An arginine projects from one helix of the target, a CHCH domain-containing protein from Ostreococcus, beside a hydrophobic patch of valine and leucine. The starting binder, a nanobody of 120 residues, lies across this helix. All complexes described here are computed models, and every binding outcome is a prediction drawn from them rather than a measurement.

The target sequence is: MSDEEARASAVPASAMLFAVHKHLQTRCAEKTSAFLKCKKGDQDPEKCLRQGAAMTGCLVEVLRDLKATCGDELNAYAECLDYRSNNFEKCRREQEAFETKCSLGK

The starting nanobody is: QVQLQESGGGLVQPGGSLRLSCAASGSISGINVMGWYRQTPGNQRELVATILNTGYITYADSLKGRFTISRENAENTVYLQMNSLKPEDTAIYYCKYERINSRGLLDDYWGQGTQVTVSS

Computed backbone of the complex, before any changes:
């Protein structure tokens, strides 16, 4: 498996995760918490596979919704973060455009 | 890059069953979701069910457990078992593949669709 395939198979790029972290915190907090609580309370990694799958499924649902609503703005923000080594302060214009179109709600 | 081939559609009487299959070929790796959507003329495609490559499943609320999605990762194939079919289930059923690409965005791919017709 090439480096690109290994990265594609494991985790989304870090810049994308930083770009959407507030949406994940809003929509996926319960699934993330359930996974972390399972990992702390159970030493058997196989017992947390269901919680991990639910967390990953929530991530995909969030990305799908954001792509449908503000895909261009999300891409521009994530590209800025990637170029700027995840320095949020250097990407505020892109962040504002993204978060205005894909609001976090109240 | 990813090609999808649906099969298993057809004509069936109310109360009957069908099993749809969708085989994915090409670059199949990483976090990915396969699923089924359906569309009637003049309407948008609506979600039926999705399944993550790690097994997480989502169904449309309106289907009342009549449909079951499953997936064989070794063959990159997703199935939709449809039971207790009703005339309102008549639609073109599309397979969808979604993956998170190397930039962290979702790519999606659609099959050509397979017709399901429920009629006496």
């Amino acid at each position: 498996m090439s480096d690109e395939e290994a990265r594609a198979s494991a985790v989304p790029a870090s810049a994308m995760l930083f770009a959407v972290h507030k949406h994940l915190q809003t929509r996926c907090a319960e699934k993330t918490s359930a996974f972390l609580k399972c990992k702390k309370g159970d030493q058997d990694p196989e017992k947390c596979l269901r919680q991990g799958a639910a967390m990953t499924g929530c991530l995909v649902e969030v990305l799908r919704d954001l792509k449908a609503t503000c895909g261009d703005e999300l891409n521009a923000y994530a590209e800025c973060l990637d170029y700027r080594s995840n320095n949020f302060e250097k990407c505020r214009r892109e962040q504002e455009a993204f978060e205005t179109k894909c609001s976090l709600g109240k | 890059q990813v090609q999808l081939q649906e099969s298993g559609g057809g004509l069936v009487q109310p109360g009957g069953s069908l099993r749809l299959s969708c085989a994915a070929s090409g670059s199949i790796s990483g976090i990915n979701v396969m699923g089924w959507y359906r569309q009637t003329p003049g309407n948008q495609r609506e979600l039926v069910a999705t399944i993550l490559n790690t097994g997480y499943i989502t169904y449309a609320d309106s289907l009342k457990g009549r449909f079951t999605i499953s997936r064989e990762n070794a063959e990159n194939t997703v199935y939709l078992q449809m039971n207790s079919l009703k005339p309102e289930d008549t639609a073109i059923y599309y397979c969808k593949y979604e993956r998170i690409n190397s930039r962290g965005l979702l790519d999606d791919y659609w099959g050509q669709g397979t017709q399901v017709t429920v009629s006496s």

Residues are numbered sequentially along each chain, without an antibody numbering scheme. The arginine is the target's R64, and the patch comprises its V60 and L63. The binder's CDR3 covers these residues, CDR1 meets the target's T56 and V60, and CDR2 rests on the stretch from A53 to E61. Each candidate is made by substituting residues in the best design so far, initially the starting nanobody.

The first candidate combines L52→S in CDR2 with D108→Y in CDR3. L52 packs against the target's T56, while D108 forms a salt bridge with the target's K67. Under these substitutions, predicted affinity falls sharply. The model finds no reliable placement for the binder. Losing either a hydrophobic contact or a charge pair could be responsible, and this candidate cannot separate the two.

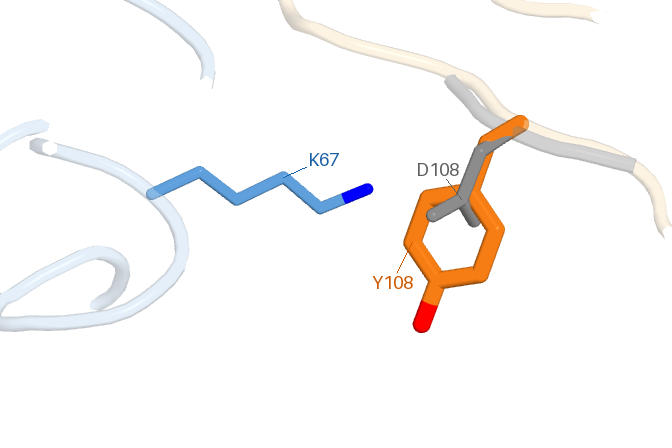
D108→Y is shown beside the target's K67, with the variant laid onto the earlier pose, the old side chain in gray, the new one in orange and target residues in blue. These views use one predicted model apiece and draw its polar contacts as dashes; the description keeps to bonds found in a majority of the models.

The next candidate pairs S102→D with L106→M, both in CDR3. S102 only grazes the target's A13, whereas L106 lies against the target's V60, L63 and R64 and makes a backbone hydrogen bond to K67. Against the best design so far, this variant is predicted to be the weaker binder. Its pose is uncertain. Flexible methionine may fill the patch less well than leucine, or the added charge may be unwelcome.

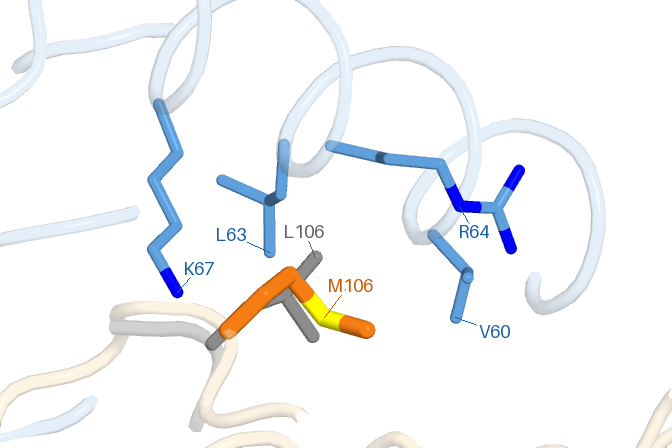
L106→M is shown with the target's V60, L63, R64 and K67.

E98→Q alters a CDR3 glutamate that both packs against the target's R64 and forms a salt bridge with it. The binder bearing it is predicted to underperform the best design so far by a wide margin. No dependable pose emerges. Because glutamine keeps nearly the same shape without the charge, the salt bridge is probably central to the interface. The binder's K96 also lies near R64, and E98 may help offset their repulsion.

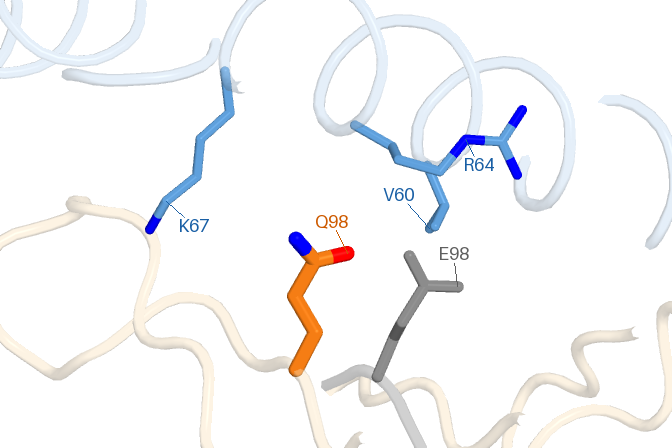
E98→Q is shown with the target's V60, R64 and K67.

Y56→I and R103→N are made together. In CDR2, Y56 covers the target's A53, A54 and G57, and in CDR3, R103 packs against the target's E79 and pairs with its charge. With these changes, computed affinity drops steeply. The binder cannot be placed with confidence. A broad ring and a salt bridge are removed at once, so the loss cannot be assigned to either.

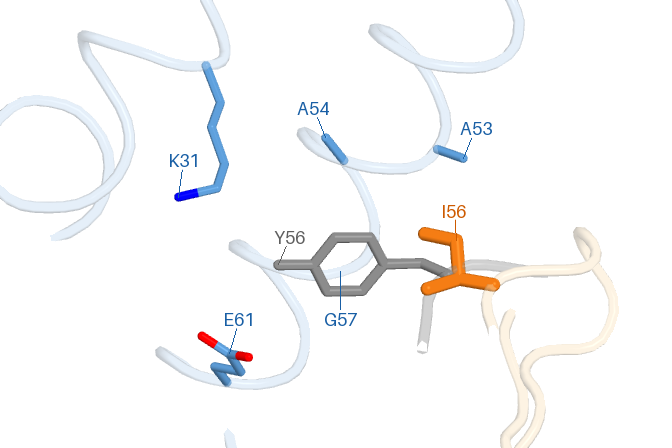
Y56→I is shown with the target's K31, A53, A54, G57 and E61.

Another candidate joins T54→K in CDR2 to R103→K. T54 makes only slight contact with the target's A53, and R103 has its salt bridge to the target's E79. Compared with the best design so far, this variant is expected to be the stronger binder, and both substitutions are carried forward. K103 retains the salt bridge but not the packing, while K54 is still only marginally in contact with A53. These contacts neither explain the gain nor show which lysine supplies it.

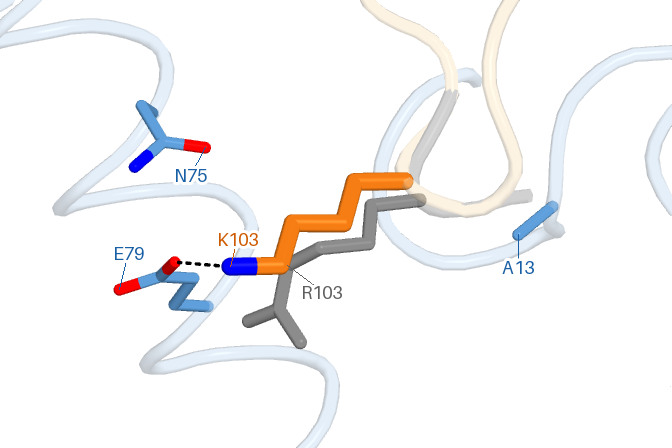
R103→K is shown with the target's A13, N75 and E79.

I31→M in CDR1 is combined with L106→W. The binder's I31 rests on the target's T56, and L106 occupies the patch at the target's V60, L63 and R64. In the prediction, the binder bearing both falls far short of the best design so far. The model yields no trustworthy pose. Tryptophan may be too bulky for the space that leucine fills, although the methionine could contribute too.

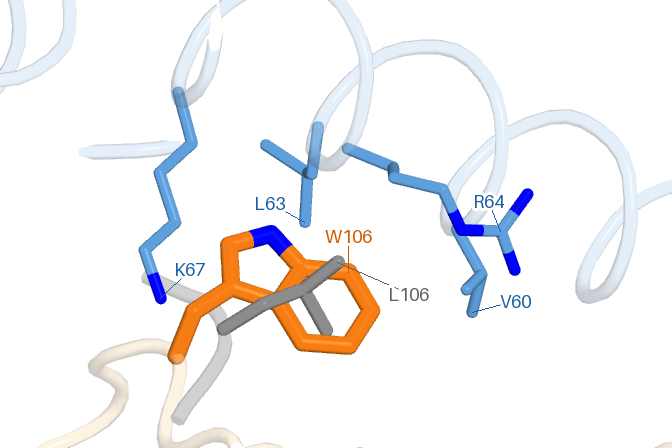
L106→W is shown with the target's V60, L63, R64 and K67, the variant laid onto the earlier pose.

L105→I replaces a CDR3 leucine that packs against the target's M16, L74 and N75. Under this substitution, modelled affinity rises, and I105 is kept. The isoleucine packs only against N75, and the salt bridge from the binder's K103 to the target's E79 disappears. The contacts therefore do not account for the improvement. Branching nearer the backbone might favor a useful loop shape, but that is conjecture.

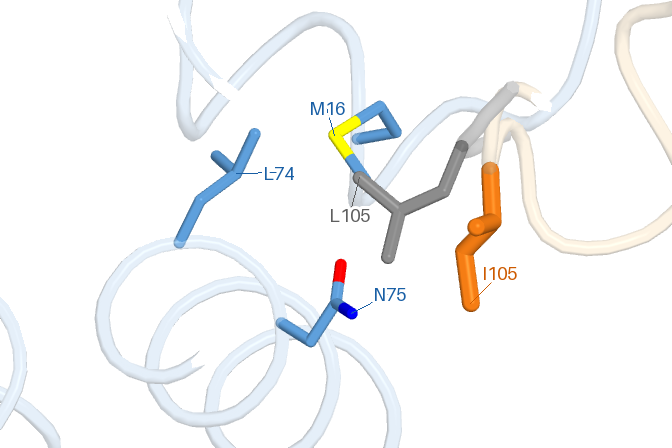
L105→I is shown with the target's M16, L74 and N75.

V33→I enlarges a CDR1 residue that sits against the target's V60. Relative to the best design so far, the variant is predicted to bind more weakly. I33 still packs against V60 and gains no new partner. Valine may already fill the available space, leaving the extra carbon to crowd it.

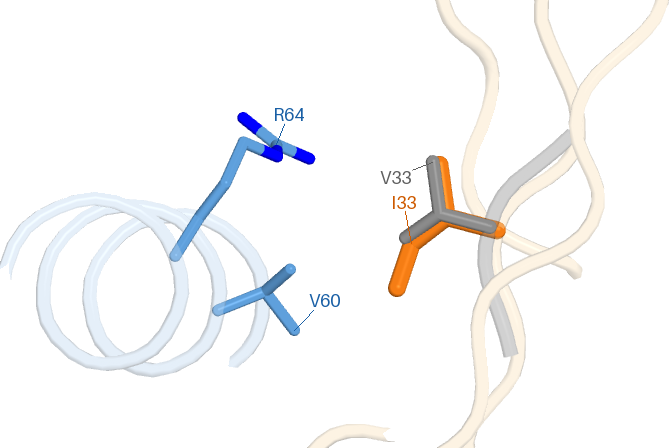
V33→I is shown with the target's V60 and R64.

I31→M is then made alone, at the binder's contact with the target's T56. The binder bearing it is expected to underperform the best design so far. M31 reaches the target's V60 as well as T56, so wider contact does not ensure a better prediction. Ordering a flexible methionine may cost more than the added packing returns. This substitution may thus explain part of the earlier loss alongside L106→W.

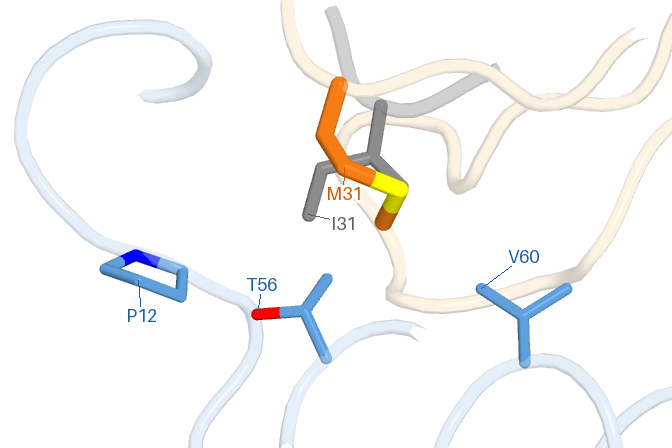
I31→M is shown with the target's P12, T56 and V60.

L52→T changes a CDR2 leucine that now packs against both A53 and T56 of the target. With this substitution, predicted affinity declines. T52 gives up both contacts and merely brushes the target's G57. The shorter, more polar side chain probably cannot reach across to the helix, which also fits the earlier result involving serine here.

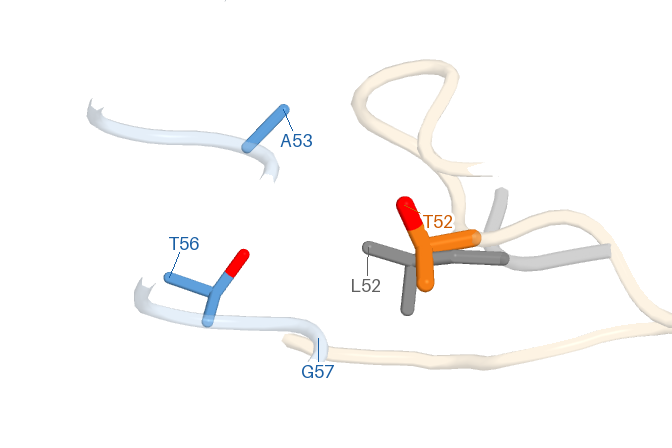
L52→T is shown with the target's A53, T56 and G57.

I105→S puts a small polar residue where isoleucine packs against the target's N75. Set beside the best design so far, this variant is predicted to bind about equally well, and I105 stays. S105 hydrogen-bonds to N75, while the binder's K54 loses the packing it has by now acquired against the target's A53. The hydrogen bond plausibly compensates for the lost hydrophobic contact, as the amide of N75 can serve either kind of partner.

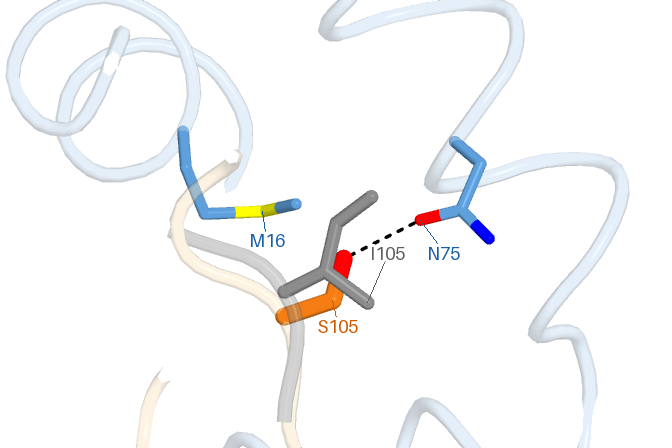
I105→S is shown with the target's M16 and N75.

V33→L returns to the CDR1 valine facing the target's V60. The binder bearing leucine is computed to perform below the best design so far. L33 keeps the contact with V60, but the binder's K54 no longer packs against the target's A53. Both larger side chains fare worse than valine, which suggests a tight space where added bulk nudges the neighboring loop.

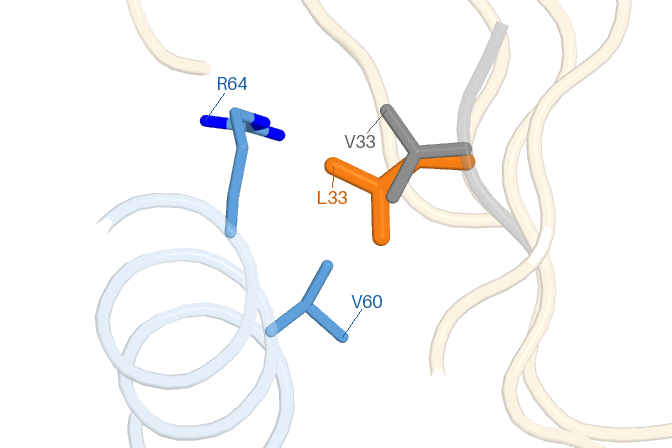
V33→L is shown with the target's V60 and R64.

L106→D and D108→N are introduced together. L106 holds the hydrophobic patch and a backbone hydrogen bond to the target's K67, with which D108 forms its salt bridge. Under the pair, expected affinity falls. Neither new residue keeps a steady contact, and the binder shifts. Its I100 moves from the target's L63 to V11 and V60, its S102 gains a backbone hydrogen bond with the target's A13, and its I105 leaves the target's N75. Its K96 also moves away from the target's R64. These changes apparently cannot make up for the contacts lost at the two positions.

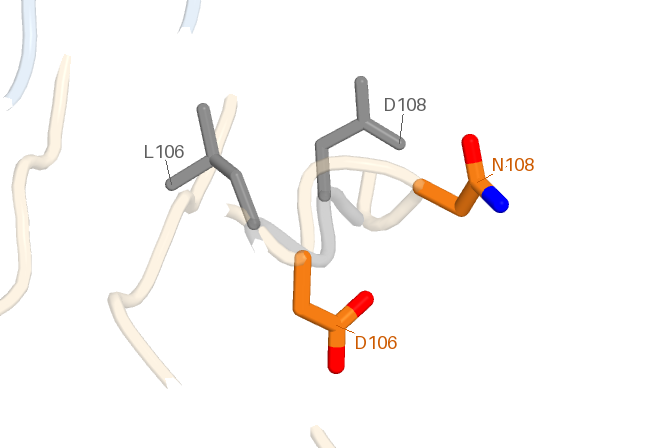
L106→D and D108→N are shown with the old binder laid onto the new pose, no target residue being close enough to draw.

A further CDR3 candidate combines G104→S with L106→Q. G104 lightly touches the target's A13, M16 and L63, and L106 lies on the target's V60, L63 and R64. Against the best design so far, this variant is predicted to be much the weaker binder. Its placement is unresolved. A polar amide is likely a poor match for the patch, but serine could also crowd the interface or restrict a backbone conformation that glycine allows.

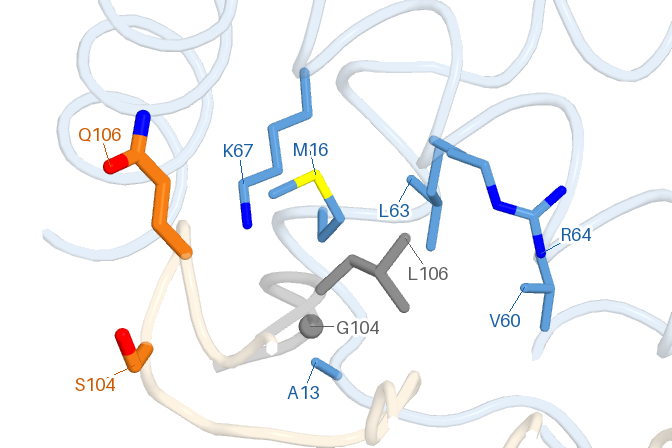
L106→Q and G104→S are shown on the earlier pose with the target's A13, M16, V60, L63, R64 and K67.

L52→F and Y56→M both alter CDR2. L52 contacts the target's A53 and T56, while Y56 now lies against the target's K31 as well as A53, A54 and G57. The binder bearing them is predicted to trail the best design so far badly. The model settles on no credible pose. Both replacements are hydrophobic, which suggests that shape matters here, though their effects cannot be separated.

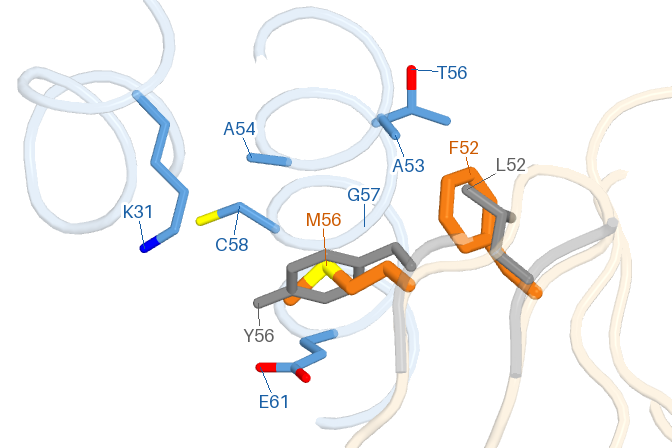
Y56→M and L52→F are shown with the target's K31, A53, A54, T56, G57, C58 and E61.

Y56→E is paired with I105→V. The tyrosine spans the target's K31, A53, A54 and G57, and the isoleucine meets the target's N75. Under these substitutions, modelled affinity falls a long way. E56 keeps only the two alanines, V105 scarcely reaches the target's M16 and N75, and the binder's K54 loses its packing on A53. Since position 105 tolerates serine, the loss of the ring is the likelier cause, although this pair does not prove it.

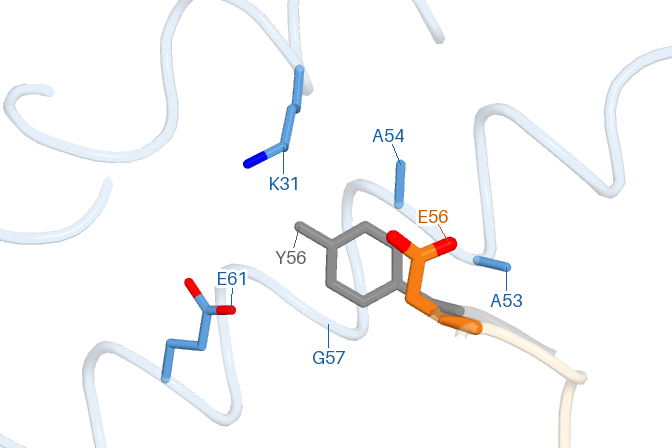
Y56→E is shown with the target's K31, A53, A54, G57 and E61.

Y56→R changes that tyrosine alone, again at the target's K31, A53, A54 and G57. Versus the best design so far, the variant is expected to bind far more weakly. R56 packs against G57, hydrogen-bonds to the backbone of A54 and forms a salt bridge with the target's E61. However, it brings a positive charge near K31, and the binder's E98 loses its packing against the target's R64. Alanine and glycine leave a flat helical surface, which probably suits an aromatic ring better than any of the replacements tried.

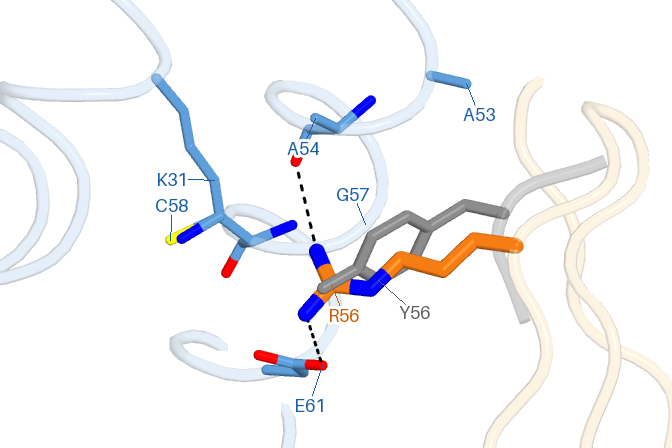
Y56→R is shown with the target's K31, A53, A54, G57, C58 and E61.

T58→S in CDR2 is combined with D107→L in CDR3. T58, which hydrogen-bonds to the target's E61 in the starting design, now only grazes it, and D107 is similarly peripheral to the target's K67. The binder bearing both is predicted to outperform the best design so far, and both are retained. S58 and L107 touch the same residues just as lightly. The contacts offer no explanation, and neither substitution can be credited alone.

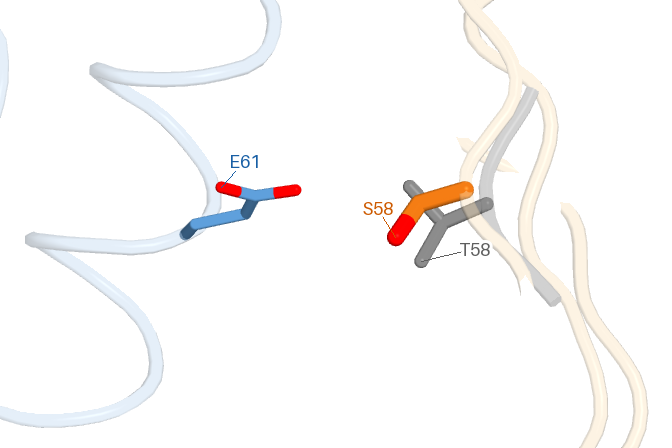
T58→S is shown with the target's E61.

The best design overall carries T54→K, T58→S, R103→K, L105→I and D107→L. It is predicted to bind far better than the starting nanobody, and its interface is modelled with confidence.

Its sequence is: QVQLQESGGGLVQPGGSLRLSCAASGSISGINVMGWYRQTPGNQRELVATILNKGYISYADSLKGRFTISRENAENTVYLQMNSLKPEDTAIYYCKYERINSKGILLDYWGQGTQVTVSS

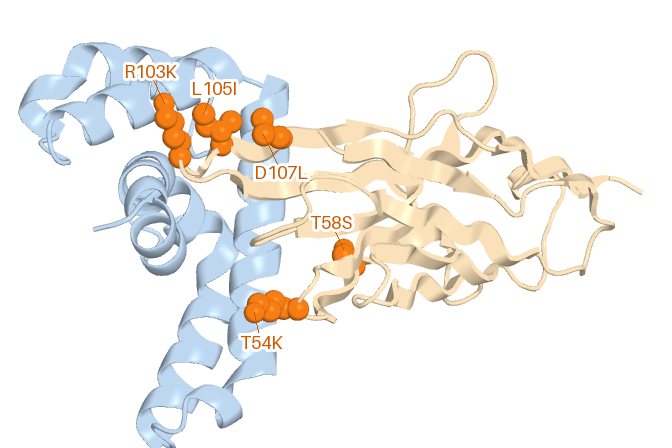
The whole final complex is shown with the target in pale blue, the binder in pale orange and the side chains that differ from the start as orange spheres.

For this target, the predictions favor a negative charge at binder position 98 facing the target's R64, and tyrosine at position 56 over the flat surface of the target's A53, A54 and G57. They favor closely fitting aliphatic residues along the same helix, with binder I31 and L52 on the target's T56 and binder V33 on its V60. Binder L106 against the target's L63 and R64, and binder D108 paired with its K67, also appear worth keeping, although both are changed only in combinations. Position 105 accepts isoleucine or serine beside the target's N75, and the other gains come from peripheral positions. The predictions argue against neutralizing the binder's E98, replacing its Y56 ring, enlarging V33, shortening L52 or lengthening I31, even when a substitution adds contacts.